The starting design is a nanobody modelled against a helical face of a stress-response A/B barrel domain-containing protein from Alphaproteobacteria.

Target: MLLTRNRINRDVSAVTARPTLRHVVFFSAKDKADIPAIVEGLQLLSAIPHSTVFEVRQNNHRDALSSEVDVIVYAEFDSAEALSAYKADPLYEASIKAVRPLRDMRIAADF

Starting nanobody: EVQLVESGGGVVQPGGSLRLSCVASRIDFSSAIMAWYRQTPGNQRDWLATINPLDVPNYADSVKGRFTVSRDNAKNTVYLQMNSLRPEDTALYYCRDLSTNYWGQGTLVTVSS

Computed backbone of the complex, before any changes:
Amino acid sequence: MLLTRNRINRDVSAVTARPTLRHVVFFSAKDKADIPAIVEGLQLLSAIPHSTVFEVRQNNHRDALSSEVDVIVYAEFDSAEALSAYKADPLYEASIKAVRPLRDMRIAADF
Amino acid sequence: EVQLVESGGGVVQPGGSLRLSCVASRIDFSSAIMAWYRQTPGNQRDWLATINPLDVPNYADSVKGRFTVSRDNAKNTVYLQMNSLRPEDTALYYCRDLSTNYWGQGTLVTVSS
């Protein structure tokens, strides 16, 4: 039946187009002069192989209601196991060591 | 205790070149993210460049294309090659190990005719 075929194709495409796990982390800098260094410390995470999407961006401050966030990490994973492997990589610890002395706030969410 | 010692500063004419060195001790240098900053009187230190453990550099827009950061893990040394120097590059130049938040003493670069 044509309707059933169309539903199956749309459902499969929607499932395969959506990530299983999104990992978002917000940071603020103790000193705004260190924002570039925080970005570079976080960019080390892009070399860890387990994410399917990885970005580090500075907040562009387009939202008028909030100003606390300076730097954003956004990553996507195909599974919770992939996220765990990402956090277990030696480069993850190297990134934490570089960023922790410079950042004030760190807030993470997975969804 | 971590020690970072910058050297290679001096006086140079506009358009000239200098190579700065920073020798690090008592850190795990091969896994460190090393950075260069500079400071003019009355201002905060400005970030210029980083080089990560994978030997990947990045630069502030103000120096991109003129400055080159590099590292020699065998010598625990990070370098800053500065070309096409301008009077506004006059500053005290510092290296930094990002993970330990330690600074060197700085090396003075003066660009004047």

Numbering runs sequentially along each chain, not by an antibody scheme. The binder's CDR1 residue Ile33 and CDR2 residues Asn52, Pro53 and Leu54 gather around target Leu44, while binder Asn58 hydrogen-bonds to target Glu40. In CDR3, Arg96 forms a salt bridge with target Asp34, Leu98 rests on target Ala37 and Ala98, and Ser99 meets target Lys97. The binder's framework contributes Tyr37, hydrogen-bonded to Asp34, and Trp47, against target Pro36.

All structures and binding effects here are computed and would need confirming by experiment. Each variant is built on the current lead and compared with it.

Up, down or flat: how does N58R with S99Q affect binding?

Prediction: Sharply down. Arg58 makes a salt bridge with target Glu40, and Gln99 hydrogen-bonds to the backbone of target Ala94. But binder Tyr37 loses its hydrogen bond, and Ile33 and Leu54 lose hydrophobic contacts, which may outweigh the gains.

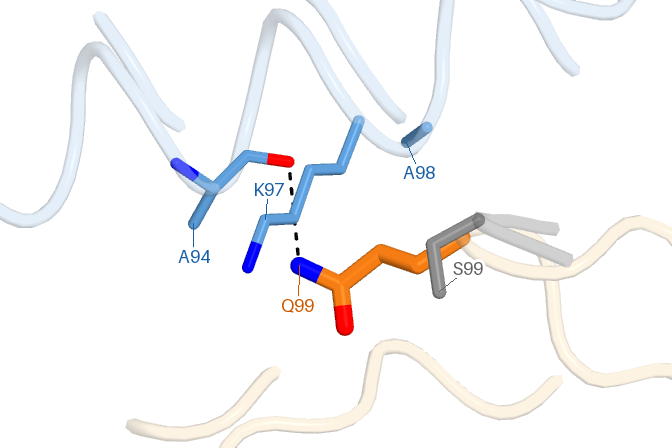
S99Q near target Ala94, Lys97 and Ala98, with the old side chain gray, the new one orange and target residues blue. These views use one predicted model apiece and draw its polar contacts as dashes; the text counts only contacts that most of the models share.

Is the P53I, N58H, R96W variant affinity-enhancing, affinity-reducing or neutral?

Prediction: Strongly affinity-reducing. No reliable binding arrangement emerges. Tryptophan cannot reproduce Arg96's salt bridge with target Asp34, though both CDR2 replacements also alter contacting residues and may share the blame.

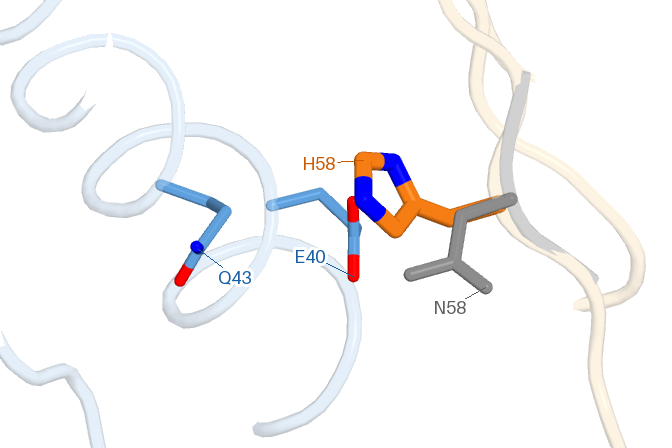
N58H near target Glu40 and Gln43, overlaid on the earlier design's pose.

Do P53V, L98W and S99Y strengthen or weaken the complex?

Prediction: They weaken it greatly, leaving its geometry uncertain. Two large CDR3 aromatics may crowd the spot where leucine and serine met target Ala37, Ala98 and Lys97.

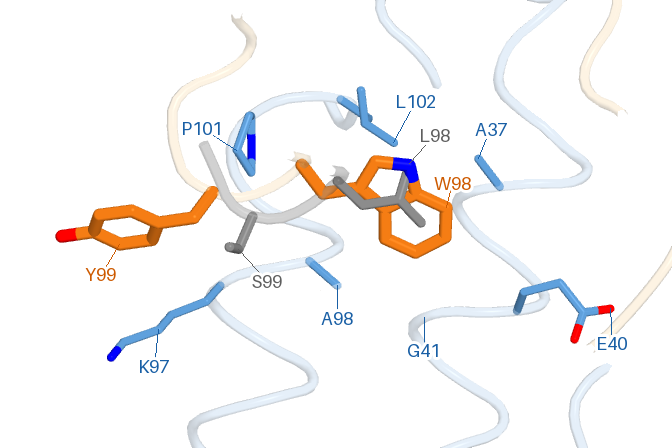
L98W and S99Y near target Ala37, Lys97, Ala98 and Pro101.

If only better binding counts, does the S31G, I33D, L98K variant qualify?

Prediction: It doesn't; binding falls steeply, with no dependable placement. Binder Ser31 only grazed the target, but Ile33 and Leu98 covered nonpolar surface around target Ala98. Burying charges there is probably costly.

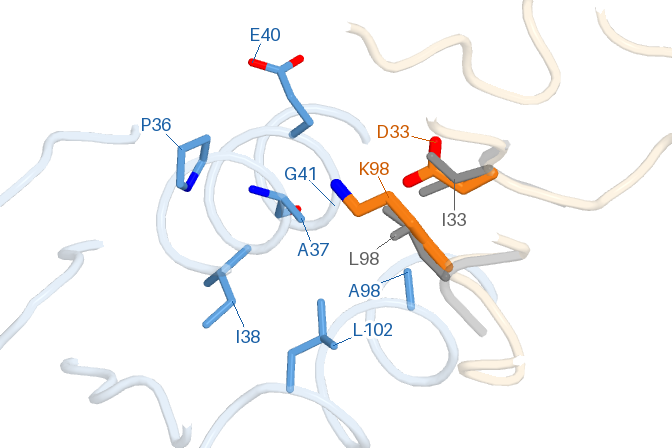
L98K and I33D near target Ala37, Glu40 and Ala98, overlaid on the earlier design's pose.

Is S99W alone likely to strengthen binding?

Prediction: No, it probably weakens it severely. The nanobody no longer settles convincingly on the target, suggesting that this arrangement cannot accommodate an indole ring where serine met target Lys97.

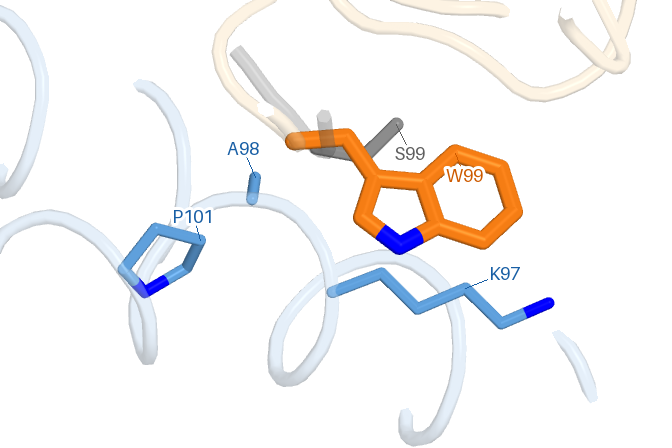
S99W beside target Lys97, Ala98 and Pro101.

Does binding go up, down or stay flat with N58F and R96N?

Prediction: Far down, with no trustworthy pose. Phenylalanine cannot keep Asn58's hydrogen bond to target Glu40, and asparagine lacks the charge that paired Arg96 with target Asp34. Either loss could matter.

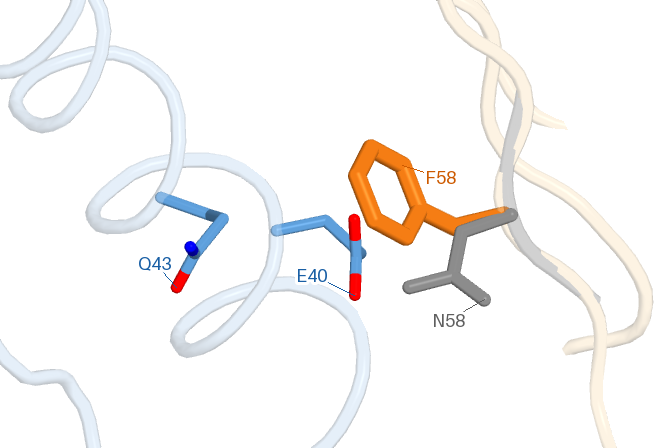
N58F near target Glu40 and Gln43, overlaid on the earlier design's pose.

How should L54S with N58G be classified: enhancing, reducing or neutral?

Prediction: Heavily affinity-reducing, and the docking becomes uncertain. Both replacements shrink CDR2 side chains, plausibly removing support at target Leu44 and Glu40 together.

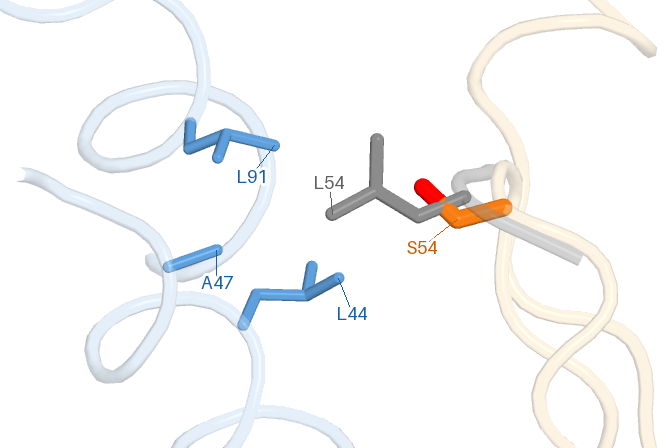
L54S near target Leu44, Ala47 and Leu91.

Do N52M, P53D and V56I make the complex stronger or weaker?

Prediction: Stronger, and the nanobody shifts position. Binder residues 52 and 53 leave target Leu44: Met52 covers Ala94 and Ala98, while Asp53 forms a salt bridge with Lys97. Ile56 also reaches Ala94, where valine had no steady contact, and framework Gln44 and Trp47 pick up target Ala33 and Ala37. Matching nonpolar surface to alanines and an acid to lysine makes chemical sense, though the credit is shared. This variant becomes the current lead.

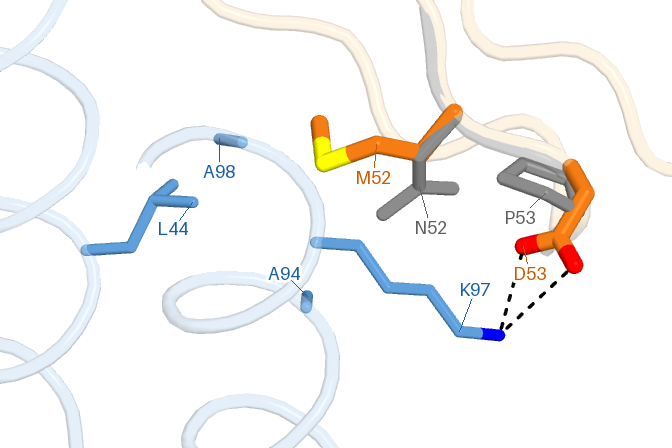
N52M and P53D near target Leu44, Ala94, Lys97 and Ala98, with the old binder overlaid on the new pose.

Does the D53E, L54E, L98I variant earn a place as an improvement?

Prediction: It doesn't; binding goes down. Glu53 keeps the salt bridge to target Lys97 but fits less closely against it, Glu54 finds no steady partner, and Ile98 still meets target Pro101. These modest differences don't single out a cause.

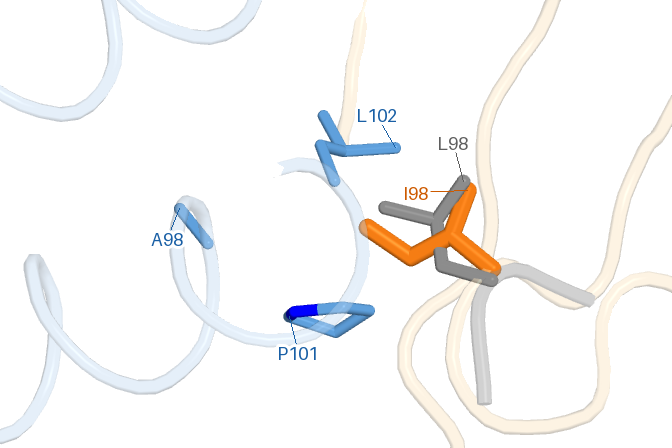
L98I beside target Ala98, Pro101 and Leu102.

Is N58M likely to tighten binding?

Prediction: Yes, likely. Methionine gives up asparagine's hydrogen bond to the backbone of target Glu40 but stays against Glu40 and Leu44. A flexible nonpolar chain may better suit the leucine and the glutamate's hydrocarbon stem. Although binder Asp53 loses some contact with Lys97, N58M joins the current lead.

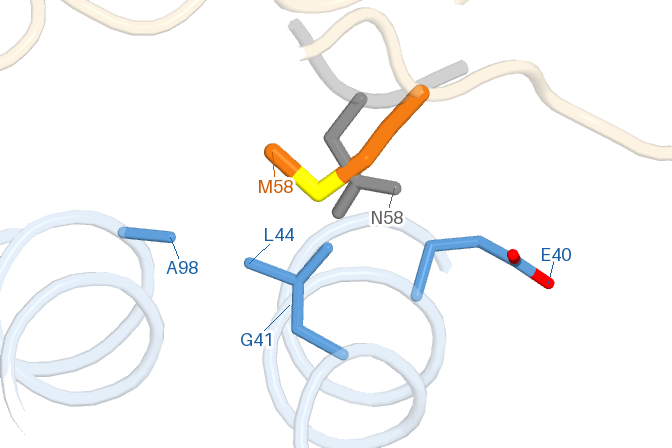
N58M among target Glu40, Gly41, Leu44 and Ala98.

Up, down or flat: what does S99W do on this lead?

Prediction: Flat. In the shifted pose, Ser99 has no steady partner. Tryptophan now fits, hydrogen-bonding to the backbone of target Lys97 and lying against Arg100 and Pro101, yet these contacts bring no clear gain. The same replacement can fare very differently once the pose moves. Serine stays.

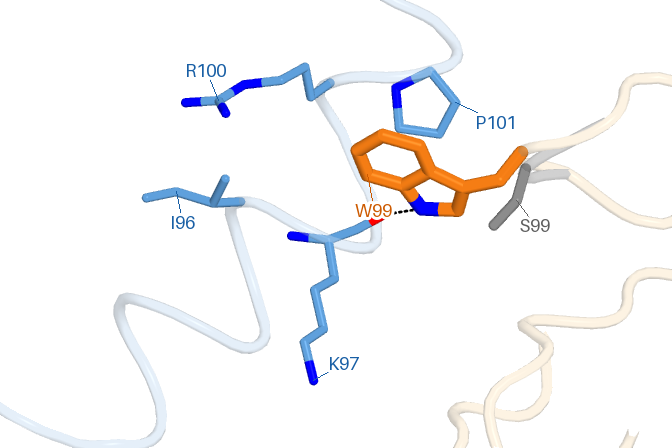
S99W near target Lys97, Arg100 and Pro101.

Is the M52Q, D53Q, Y59K variant enhancing, reducing or neutral?

Prediction: Strongly affinity-reducing. Gln52 hydrogen-bonds to the backbone of target Ala94 but leaves Ala98 and Lys97, and neutral Gln53 forfeits the salt bridge. Binder position 59 only brushes Glu40 either way, so the other two changes are likelier causes.

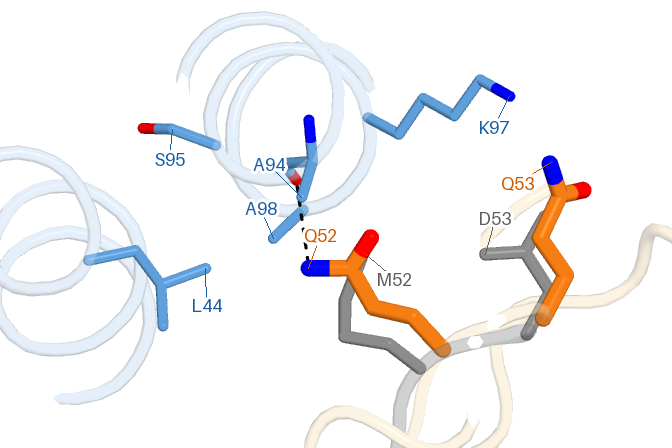
M52Q and D53Q near target Ala94, Lys97 and Ala98.

Does L98V strengthen or weaken the complex?

Prediction: It does neither. Valine keeps leucine's contact with target Leu102 and also meets Pro101, so a smaller aliphatic side chain seems sufficient. The lead retains leucine.

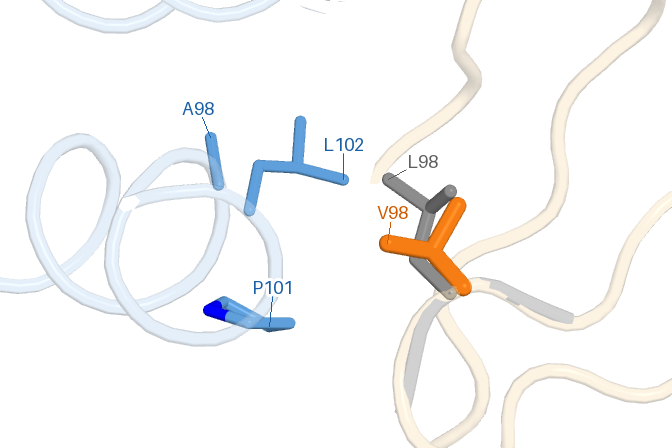
L98V beside target Ala98, Pro101 and Leu102.

Would Y59D with R96G qualify on a budget reserved for improvements?

Prediction: It wouldn't; binding drops. Glycine removes Arg96's salt bridge to target Asp34. Asp59 remains peripheral, but binder Lys64 loses its bridge to Glu40. Framework Arg45 pairs with target Asp31 and Asp34, apparently without making up the difference.

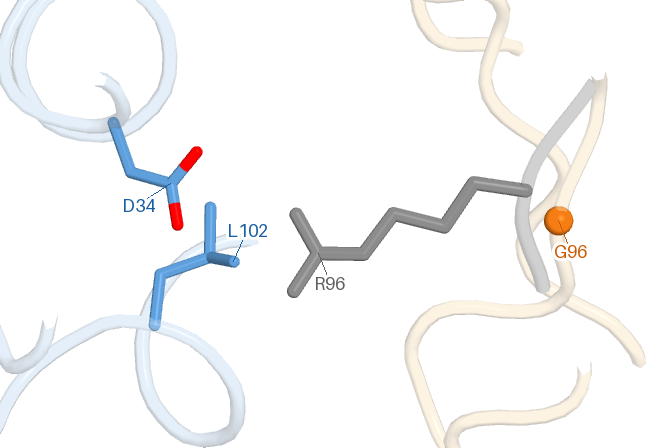
R96G near target Asp34 and Leu102.

Is M58K likely to improve binding?

Prediction: No, it probably weakens it greatly, despite a new salt bridge to target Glu40. Lysine still lies against Leu44, so the cost may come from placing a charge beside nonpolar surface. Binder Met52 also loses contact with Ala94.

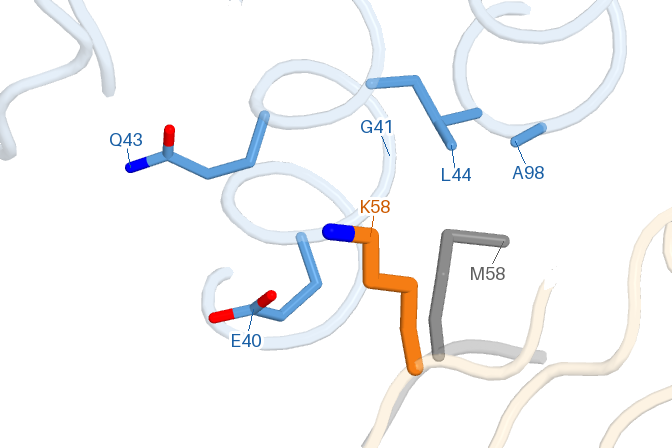
M58K among target Glu40, Gln43, Leu44 and Ala98.

Which way does binding move with I56L, R96Y and L98F?

Prediction: Steeply down, with no credible docked arrangement. Ile56 was only lightly engaged, whereas CDR3 loses its charged partner for target Asp34 and gains two rings, one where leucine met Leu102. Lost charge and crowding are both plausible causes.

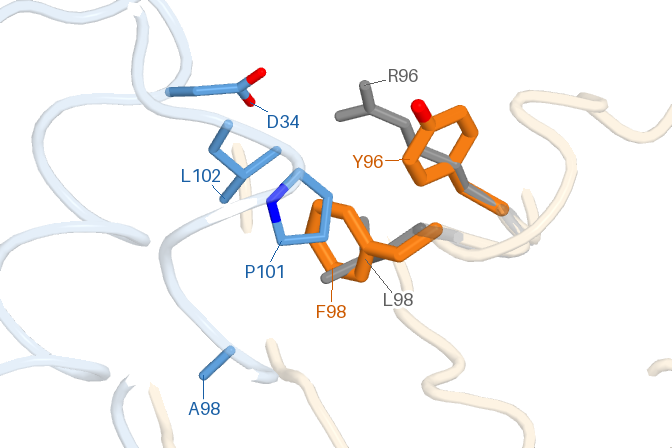
L98F and R96Y near target Asp34, Pro101 and Leu102, overlaid on the earlier design's pose.

Does M52L with L54V enhance affinity, reduce it or leave it alone?

Prediction: It enhances it. Leu52 keeps target Ala94 and Ala98 while releasing Lys97, which binder Asp53 now meets more closely, and Met58 extends to Ala98. Position 54 has no steady contact before or after, so a better fit at 52 is the simpler explanation, though untested alone. Both replacements enter the current lead.

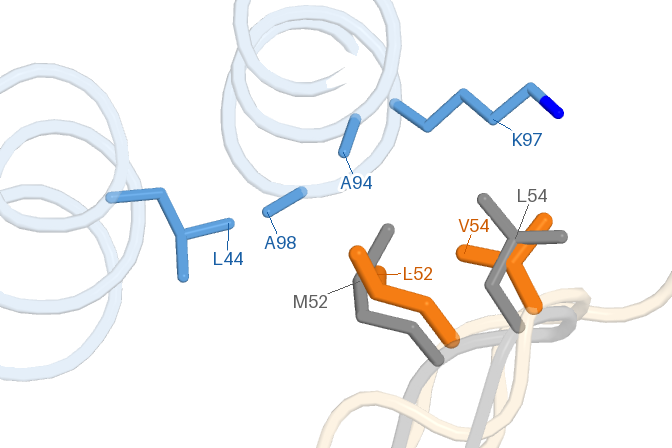
M52L and L54V near target Leu44, Ala94, Lys97 and Ala98.

Do I33V and L52V strengthen or weaken the complex?

Prediction: Neither. Val33 preserves the contact with target Lys97. Val52 keeps Ala98 but no longer reaches Ala94, while binder Ile56 gains Leu44. The trimming appears tolerated, and the lead is unchanged.

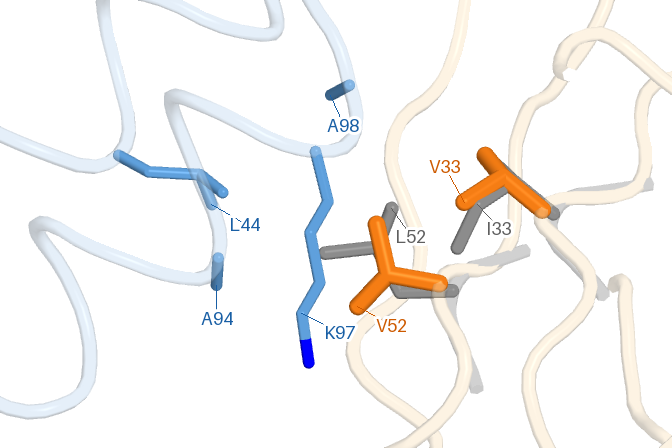
L52V and I33V near target Leu44, Ala94, Lys97 and Ala98.

Does I33Y with L52V qualify as an improvement?

Prediction: It doesn't; binding falls sharply. Val52 behaves as in the previous variant, which points to the tyrosine. Tyr33 reaches target Pro101 as well as Lys97, but binder Leu98 loses Leu102, suggesting that the ring disturbs the neighboring CDR3 fit.

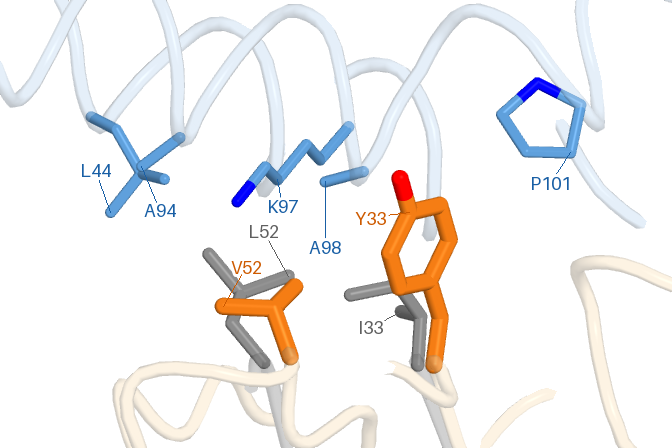
L52V and I33Y near target Lys97, Ala98 and Pro101.

The best design overall carries N52L, P53D, L54V, V56I and N58M, all in CDR2. It is predicted to bind far better than the start, with a confidently modelled interface.

Final nanobody: EVQLVESGGGVVQPGGSLRLSCVASRIDFSSAIMAWYRQTPGNQRDWLATILDVDIPMYADSVKGRFTVSRDNAKNTVYLQMNSLRPEDTALYYCRDLSTNYWGQGTLVTVSS

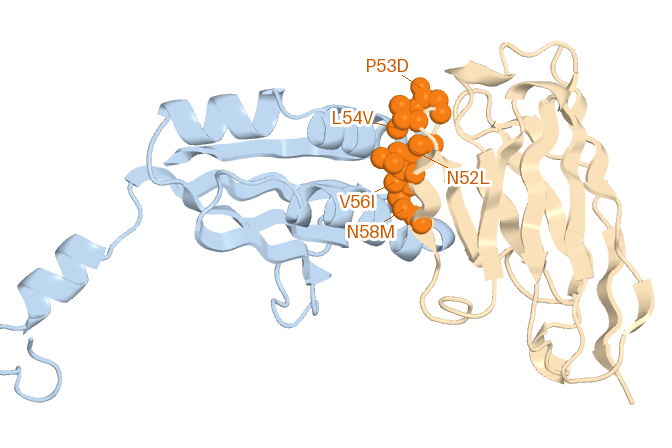
The final complex, with the target pale blue, the binder pale orange and side chains that differ from the start as orange spheres.

For this target, the predictions favor nonpolar side chains of moderate size bordered by well-placed charges. At the center, that means leucine at binder position 52 over target Ala94 and Ala98, and methionine at 58 against Glu40, Leu44 and Ala98. Isoleucine or valine suits binder position 33, beside target Lys97, and leucine or valine suits 98, against Pro101 and Leu102.

Around them, the favored design pairs binder Asp53 with target Lys97, Arg96 with Asp34, and Lys64 with Glu40, although binder Asp61 sits close to that same acid. Framework Tyr37, Gln44 and Trp47 hold the target stretch from Ala33 to Glu40.

The predictions argue against a positive charge at binder position 58 and a bulky ring at 33. Every variant that removes Arg96 or puts an aromatic at 98 also fares worse, though always alongside other replacements. Tryptophan at 99 is neutral at best, a reminder that extra contacts alone need not improve predicted binding.